Biochemist: The target is the Fe-S cluster biogenesis protein NfuA from Bacteroidota.

Target sequence: MANIKVYTEETPNPATRKFLVNKLLMNGSLDFPTRESAQVSPFASELYKFNFVDGVFFASNFVTVTKSADSTWEDIEAIIKEFVKGAVESDLKVQEVVTDMNVNFEGTDIEVKIQQILHDYVRPAVEQDGGAIHFLNYNEGTVTVELRGSCSGCPSSIVTLKAGIEGLLKRMVPEVQEVVADSL

Starting minibinder: NDEEMREFFESFLEDSLKNIDRILEEMGGGADYEELRREAYRFQYRFAKKVVKRIFEKRREEERRRRRQ

Co-folded model of the target and the binder:
Amino acid sequence: MANIKVYTEETPNPATRKFLVNKLLMNGSLDFPTRESAQVSPFASELYKFNFVDGVFFASNFVTVTKSADSTWEDIEAIIKEFVKGAVESDLKVQEVVTDMNVNFEGTDIEVKIQQILHDYVRPAVEQDGGAIHFLNYNEGTVTVELRGSCSGCPSSIVTLKAGIEGLLKRMVPEVQEVVADSL
Amino acid sequence: NDEEMREFFESFLEDSLKNIDRILEEMGGGADYEELRREAYRFQYRFAKKVVKRIFEKRREEERRRRRQ
């Protein structure tokens, strides 16, 4: 097992701080804004045992913690950092079902299949690069997706994702003729 | 597994590169065409590797699940 390192980053919100790890915690993101919502997450539940934790958000290789108003980062940052390191070392799960094979997508059979393919194969690759992709619609052979994050402002990324997603979908869903990528 | 994955990757990459060229031609030429094409090709190579790896990982997961039934 590689040695686990945890780094901290400030955020624009002084009540939050990012704790970055040299290991993926999950694909995508999960928000646990309350202790009740955290019950399905062993990792978030343990964080919420600290009385100074008022929010937990996981994405890719980091967890963002929201502190209580009556605490200061000088007092609590090292505590959270050491806890996160230990939790990752012991393989504490972000969610018991990390891979969701039964995601409920809406629409026609074709639309559902397109969404499943994007979720299973494209979303993880895009999120590893710091981007996000969302399905918008399918109409008469044309799939429209939205690109966010690191991918939305880069012409080469837009061209590549449109080209690659189009190639993938045509192989798996013959009805698909083209993919249109909206930025922003 | 290894040979199938390589063949899938090469075919997928070839198709994707053709799509990149088509898309760039539709955008029109320009002073930055070759630089954009080079950057898009490099990014596509990385993207294709990730997608294909994930496809074959999911196939292996599905095979393990079926055998446990």

Structural biologist: Every structure and change in binding discussed here comes from a computational prediction, not a measurement.

Biochemist: The first design makes the binder substitutions Asp15Glu and Leu36Glu. What changes?

Structural biologist: Asp15 forms a salt bridge with target Arg171, and Leu36 rests against target Pro155 and Ser156. The pair is predicted to be deleterious, so the starting binder remains our reference. Glu15 keeps the bridge, but Glu36 makes no lasting contact. Losing the leucine's packing may be the cost, though neither substitution is tested alone.

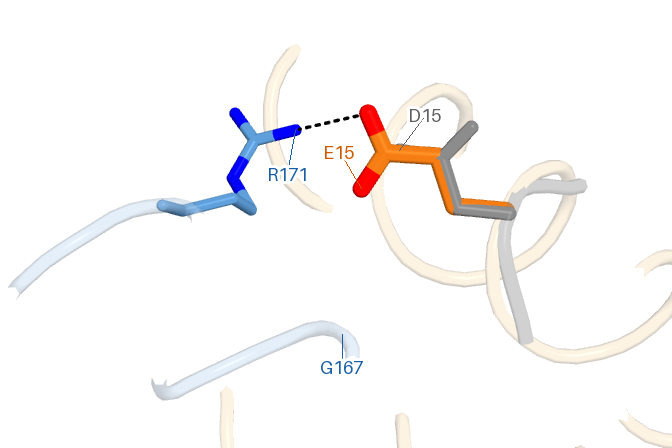
Asp15Glu near target Gly167 and Arg171, with the old side chain gray, the new one orange and target residues blue. Only one of the repeated predictions is pictured each time, with dashes for its possible hydrogen bonds; the text follows the consensus of the predictions, so the two can differ.

Biochemist: What about Ala40Gln?

Structural biologist: The backbone of Ala40 hydrogen-bonds to target Thr160. This design comes out behind in the prediction. Glutamine reaches target Ser156, Val159 and Thr160, but binder Leu24 and Leu36 lose their contacts, suggesting that it crowds out useful neighbours.

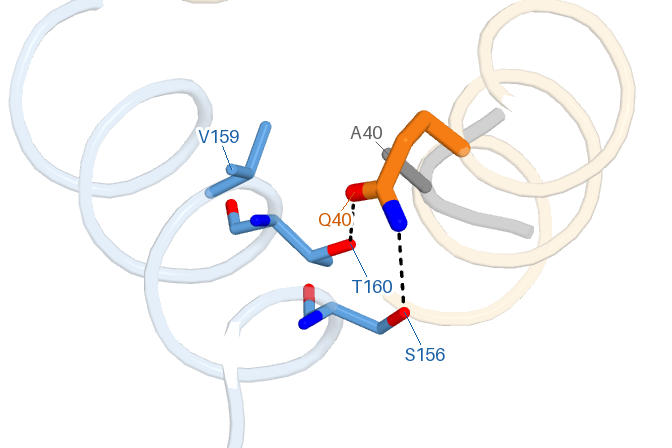
Ala40Gln with target Ser156, Val159 and Thr160.

Biochemist: And Lys58Phe?

Structural biologist: Lys58 lies against target Asp120 and Tyr121, forming a salt bridge with the aspartate. The substitution is predicted to be neutral. Phenylalanine touches both residues, and its packing may offset the lost bridge.

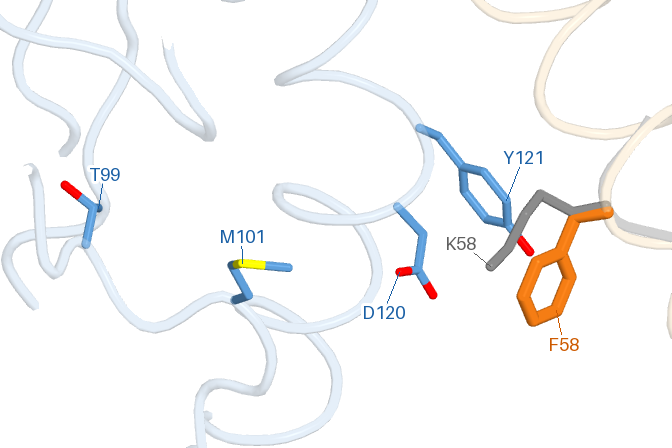
Lys58Phe with target residues including Asp120 and Tyr121.

Biochemist: How does Lys18Arg fare?

Structural biologist: Lys18 has no stable contact with the target, and the predicted outcome is essentially unchanged. Arginine finds no partner either. Elsewhere, binder Arg46 loses its bridge to target Asp129 without evident cost.

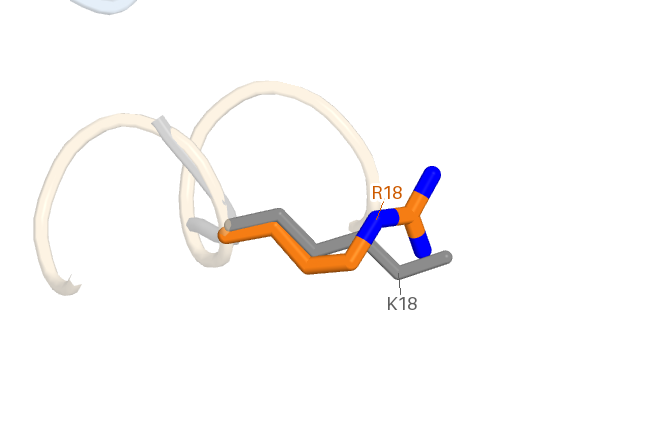
Lys18Arg, with no target residue near enough to draw.

Biochemist: What does Arg54His do?

Structural biologist: Arg54 hydrogen-bonds to the backbone of target Asp120 and leans on target Tyr121. The prediction puts this design level with the reference. Histidine gives up the hydrogen bond but touches target Pro124 as well as Tyr121, perhaps an even trade.

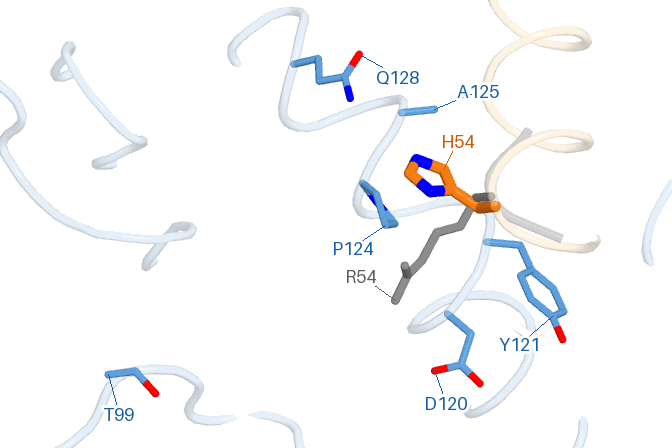
Arg54His with target residues including Asp120, Tyr121 and Pro124.

Biochemist: What happens with Phe12Tyr?

Structural biologist: Phe12 lies across target Gly164, Gly167, Leu168 and Arg171. The substitution is predicted to be beneficial, and this design becomes the reference. Tyrosine keeps those contacts and adds a hydrogen bond to the Gly164 backbone. Glycines leave a helix's backbone exposed, which probably suits a flat ring tipped with a hydroxyl.

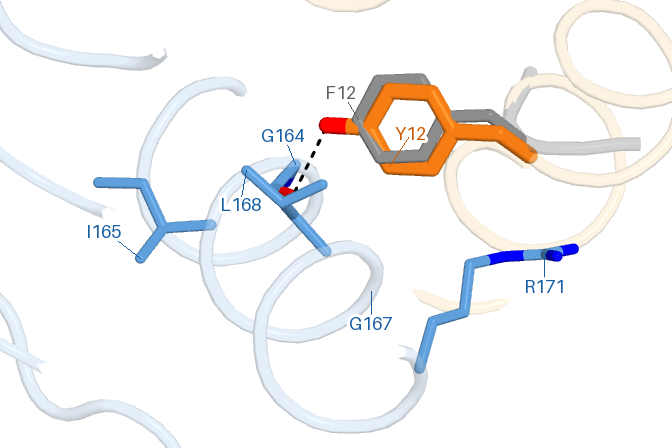
Phe12Tyr with target Gly164, Ile165, Gly167, Leu168 and Arg171.

Biochemist: From there, what about Tyr12Val with Phe47Tyr?

Structural biologist: Tyr12 covers that glycine patch, while Phe47 meets target Val122, Ala125, Leu161 and Gly164. This design comes out far behind in the prediction. Val12 touches only target Arg171, and Tyr47 keeps only Ala125 and Leu161. Uncovering the patch is a plausible cause, but either substitution could contribute.

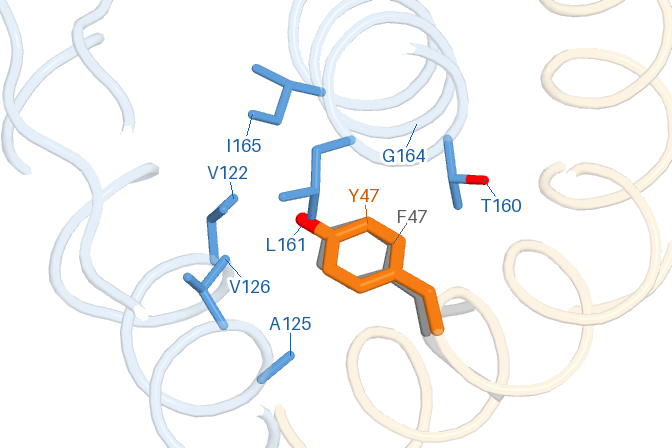
Phe47Tyr with target residues including Val122, Ala125, Leu161 and Gly164.

Biochemist: And Ile55Val?

Structural biologist: Ile55 sits against target Tyr121 and Met172. Shortening it is predicted to be neutral. Valine still reaches both, so the extra carbon seems dispensable.

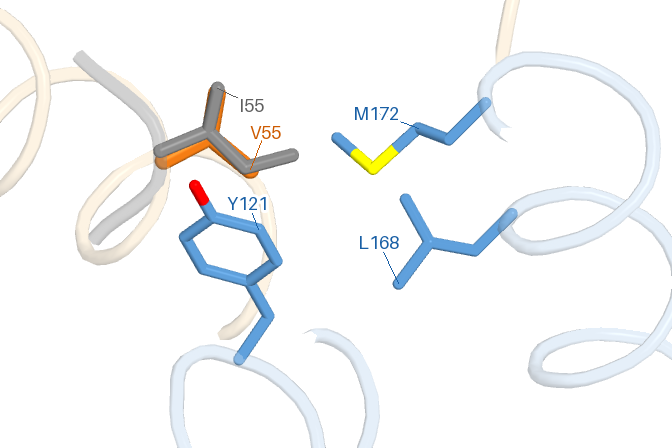
Ile55Val with target Tyr121, Leu168 and Met172.

Biochemist: How does Lys58Glu compare?

Structural biologist: Lys58 pairs with target Asp120 and touches target Tyr121. The charge reversal is predicted to be deleterious. Glutamate hydrogen-bonds to Tyr121 but brings a negative charge close to Asp120, and binder Ile55 loses target Met172. Since phenylalanine is tolerated here, repulsion is a likelier explanation than the missing bridge.

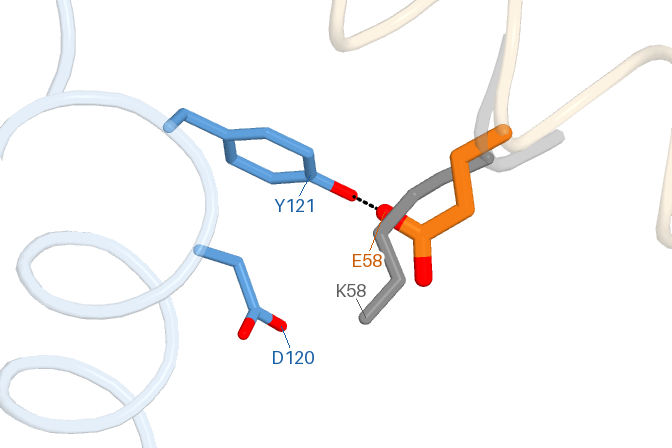
Lys58Glu with target Asp120 and Tyr121.

Biochemist: What about Ile23Met together with Phe47Tyr?

Structural biologist: Ile23 contacts target Val159, Lys162 and Ala163, and Phe47 occupies the patch around target Ala125 and Leu161. The prediction shows little change, so the reference stays. Met23 trades Val159 for target Glu166, Tyr47 again keeps Ala125 and Leu161, and binder Glu39 gains a hydrogen bond to target Ser156. Unless methionine is compensating, Tyr47 is tolerated, which points to Tyr12Val for the earlier large drop.

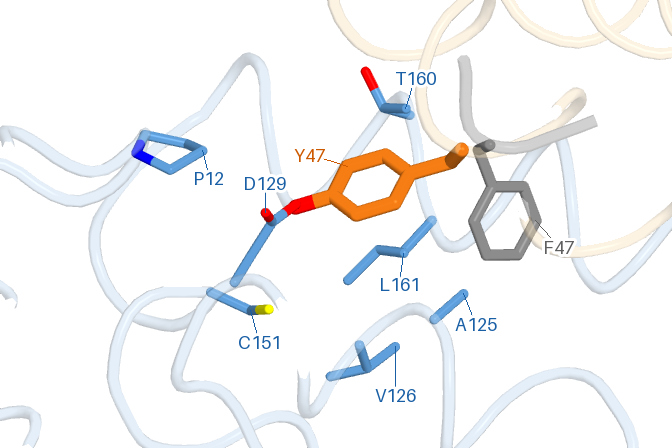
Phe47Tyr with target residues including Ala125, Asp129 and Leu161.

Biochemist: And Ile23Gln with Val51Leu?

Structural biologist: Ile23 rests on target Val159, Lys162 and Ala163, and Val51 on target Leu168. The pair comes out behind in the prediction. Gln23 hydrogen-bonds to the Val159 backbone but leaves Ala163, while Leu51 adds target Tyr121 and Val122. Binder Asn19 switches its hydrogen bond from Ala163 to target Glu166, which loses its bridge to binder Arg22. That rearrangement may outweigh the added packing.

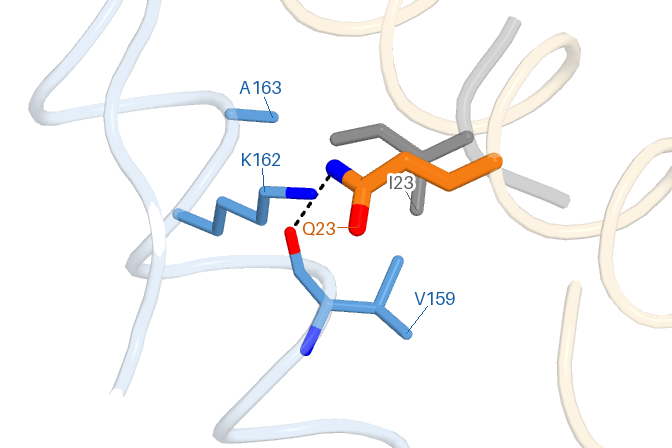
Ile23Gln with target Val159, Lys162 and Ala163.

Biochemist: What does Ser11Leu do?

Structural biologist: Ser11 hydrogen-bonds to target Arg171 through both backbone and side chain. Replacing it is predicted to be deleterious. Leucine only grazes the arginine, and binder Ile55 loses target Met172. A small polar residue probably suits the arginine's charged tip better.

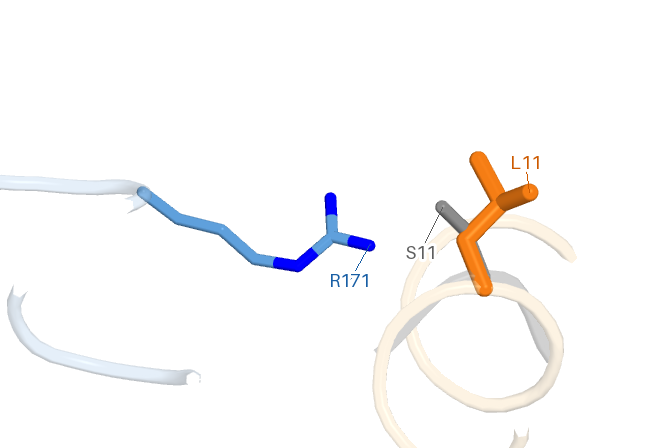
Ser11Leu with target Arg171.

Biochemist: How about Gln44Ala with Arg54Leu?

Structural biologist: Gln44 presses against target Thr160, while Arg54 engages target Tyr121 and the Asp120 backbone. This design comes out far ahead in the prediction and becomes the reference. Ala44 hardly reaches Thr160. Leu54 loses the hydrogen bond and lies against target Tyr121 and Pro124, and binder Phe47 loses target Val122. Alanine may relieve crowding and leucine may suit those two rings, but the credit cannot be divided.

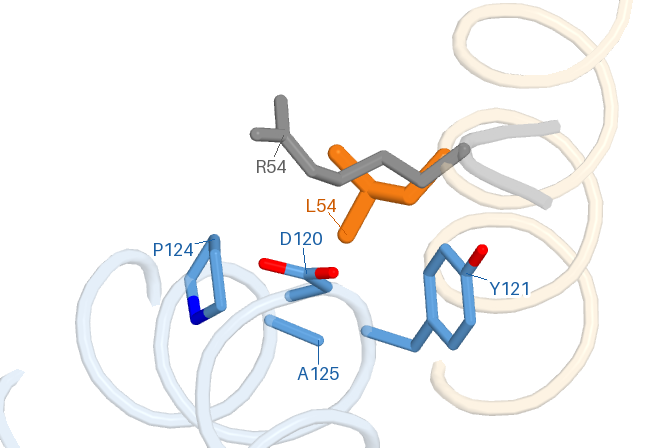
Arg54Leu with target Asp120, Tyr121, Pro124 and Ala125.

Biochemist: On that background, what about Tyr12Leu and Ile55Val?

Structural biologist: Tyr12 spans the target's glycine patch, and Ile55 meets target Tyr121 and Met172. The combination is predicted to be strongly deleterious. Val55 keeps both partners, but Leu12 retains only target Gly167 and Leu168, and binder Ser11 loses its backbone hydrogen bond to target Arg171. Ile55Val alone is neutral on the earlier reference, so losing the tyrosine is the likely cause.

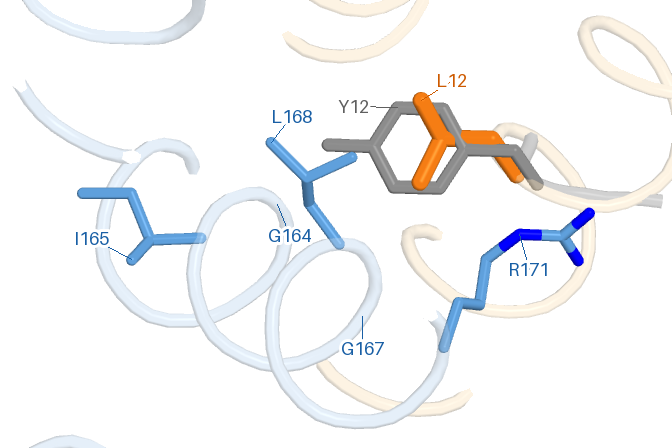
Tyr12Leu with target Gly164, Ile165, Gly167, Leu168 and Arg171.

Biochemist: And Ala40Ser?

Structural biologist: Ala40 has its backbone hydrogen bond to target Thr160. The substitution is predicted to be neutral. Serine preserves that bond and, unlike glutamine, seems small enough to leave its neighbours undisturbed.

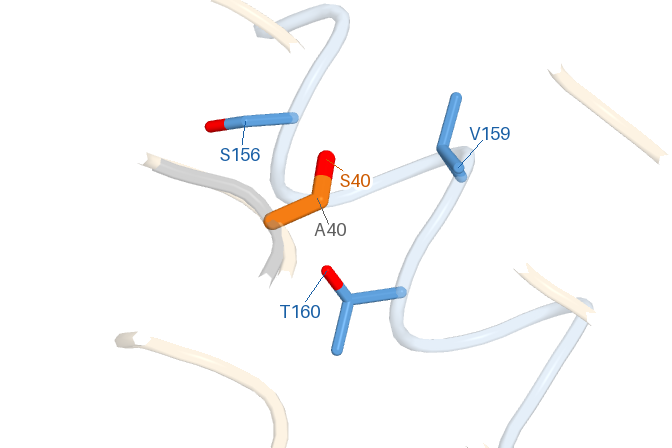
Ala40Ser with target Ser156, Val159 and Thr160.

Biochemist: What happens with Ser16Asp and Arg46Lys?

Structural biologist: Ser16 brushes target Ala163 and Gly164, and Arg46 bridges to target Asp129. In the prediction, this design falls behind. Asp16 hydrogen-bonds to the Gly164 backbone, while Lys46 has no persistent partner. The same bridge disappears harmlessly with Lys18Arg, so partly burying the aspartate's charge may be the problem, though that is not isolated.

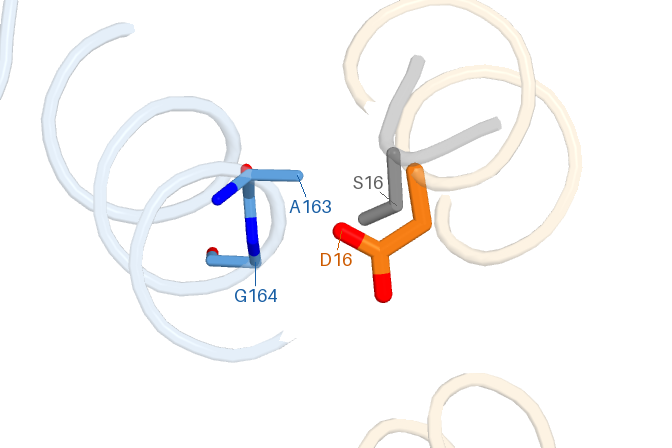
Ser16Asp with target Ala163 and Gly164.

Biochemist: What about Ile23Val with Ala44Gln?

Structural biologist: Ile23 touches target Val159, Lys162 and Ala163, and Ala44 just skims target Thr160. The design comes out far behind in the prediction. Val23 keeps only Val159, and Gln44 presses on Thr160 again. Binder Ile20 loses Val159, and binder Ile55 loses target Met172. This fits crowding at position 44, but reduced packing at 23 could also explain it.

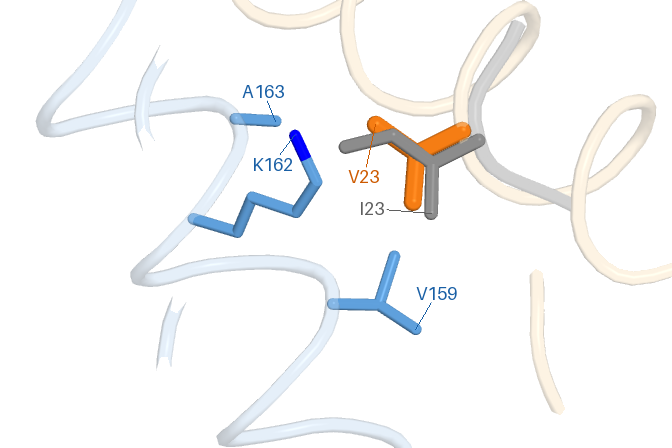
Ile23Val with target Val159, Lys162 and Ala163.

Biochemist: And Phe43Thr with Ala44Asn?

Structural biologist: Phe43 covers target Ser157, Thr160 and Leu161, beside Ala44's light contact with Thr160. The pair is predicted to be deleterious. Both new residues touch only Thr160, which binder Ile20 no longer reaches. The lost ring, the added bulk at 44, or both may be responsible.

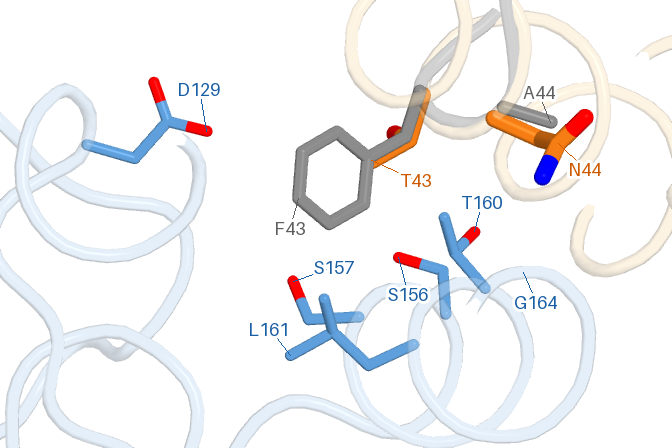
Phe43Thr and Ala44Asn with target residues including Ser157, Thr160 and Leu161.

Biochemist: Which design is best overall?

Structural biologist: The one carrying Phe12Tyr, Gln44Ala and Arg54Leu. It comes out far ahead of the start in the prediction, with a confidently modelled interface.

Its sequence: NDEEMREFFESYLEDSLKNIDRILEEMGGGADYEELRREAYRFAYRFAKKVVKLIFEKRREEERRRRRQ

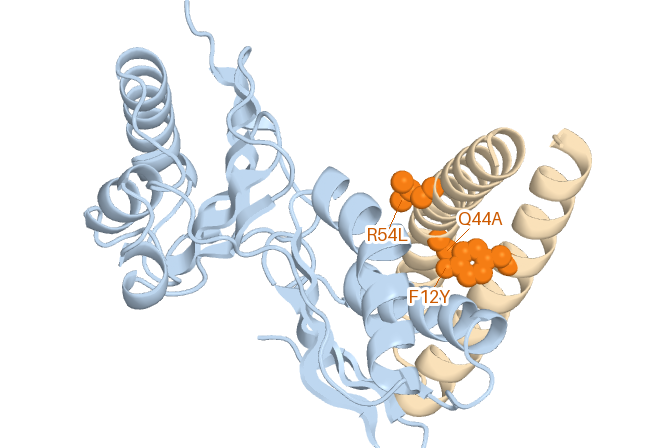
The final complex, with the target pale blue, the binder pale orange and side chains that differ from the start as orange spheres.

Biochemist: So what does this target want from a binder?

Structural biologist: On the binder's first helix, the predictions favor Tyr12 over target Gly164 and Gly167, with a small hydrogen-bonding residue at 11 beside target Arg171. Binder Asp15 and Arg22 supply complementary charges for target Arg171 and Glu166, and position 23 appears to prefer a sizeable hydrophobic residue, isoleucine or methionine.

On the second helix, they favor small residues at 40 and 44 near target Thr160, flanked by Leu36 and aromatic rings at 43 and 47. Binder Val51, Leu54 and Ile55 cover the nonpolar surface formed by target Tyr121, Pro124, Leu168 and Met172.

They disfavor aliphatic residues at 12, leucine at 11, glutamine at 40 and a negative charge at 58, and possibly acids at 16 and 36. Preferences drawn from paired substitutions, including those at 23, 43, 44 and 54, are less certain.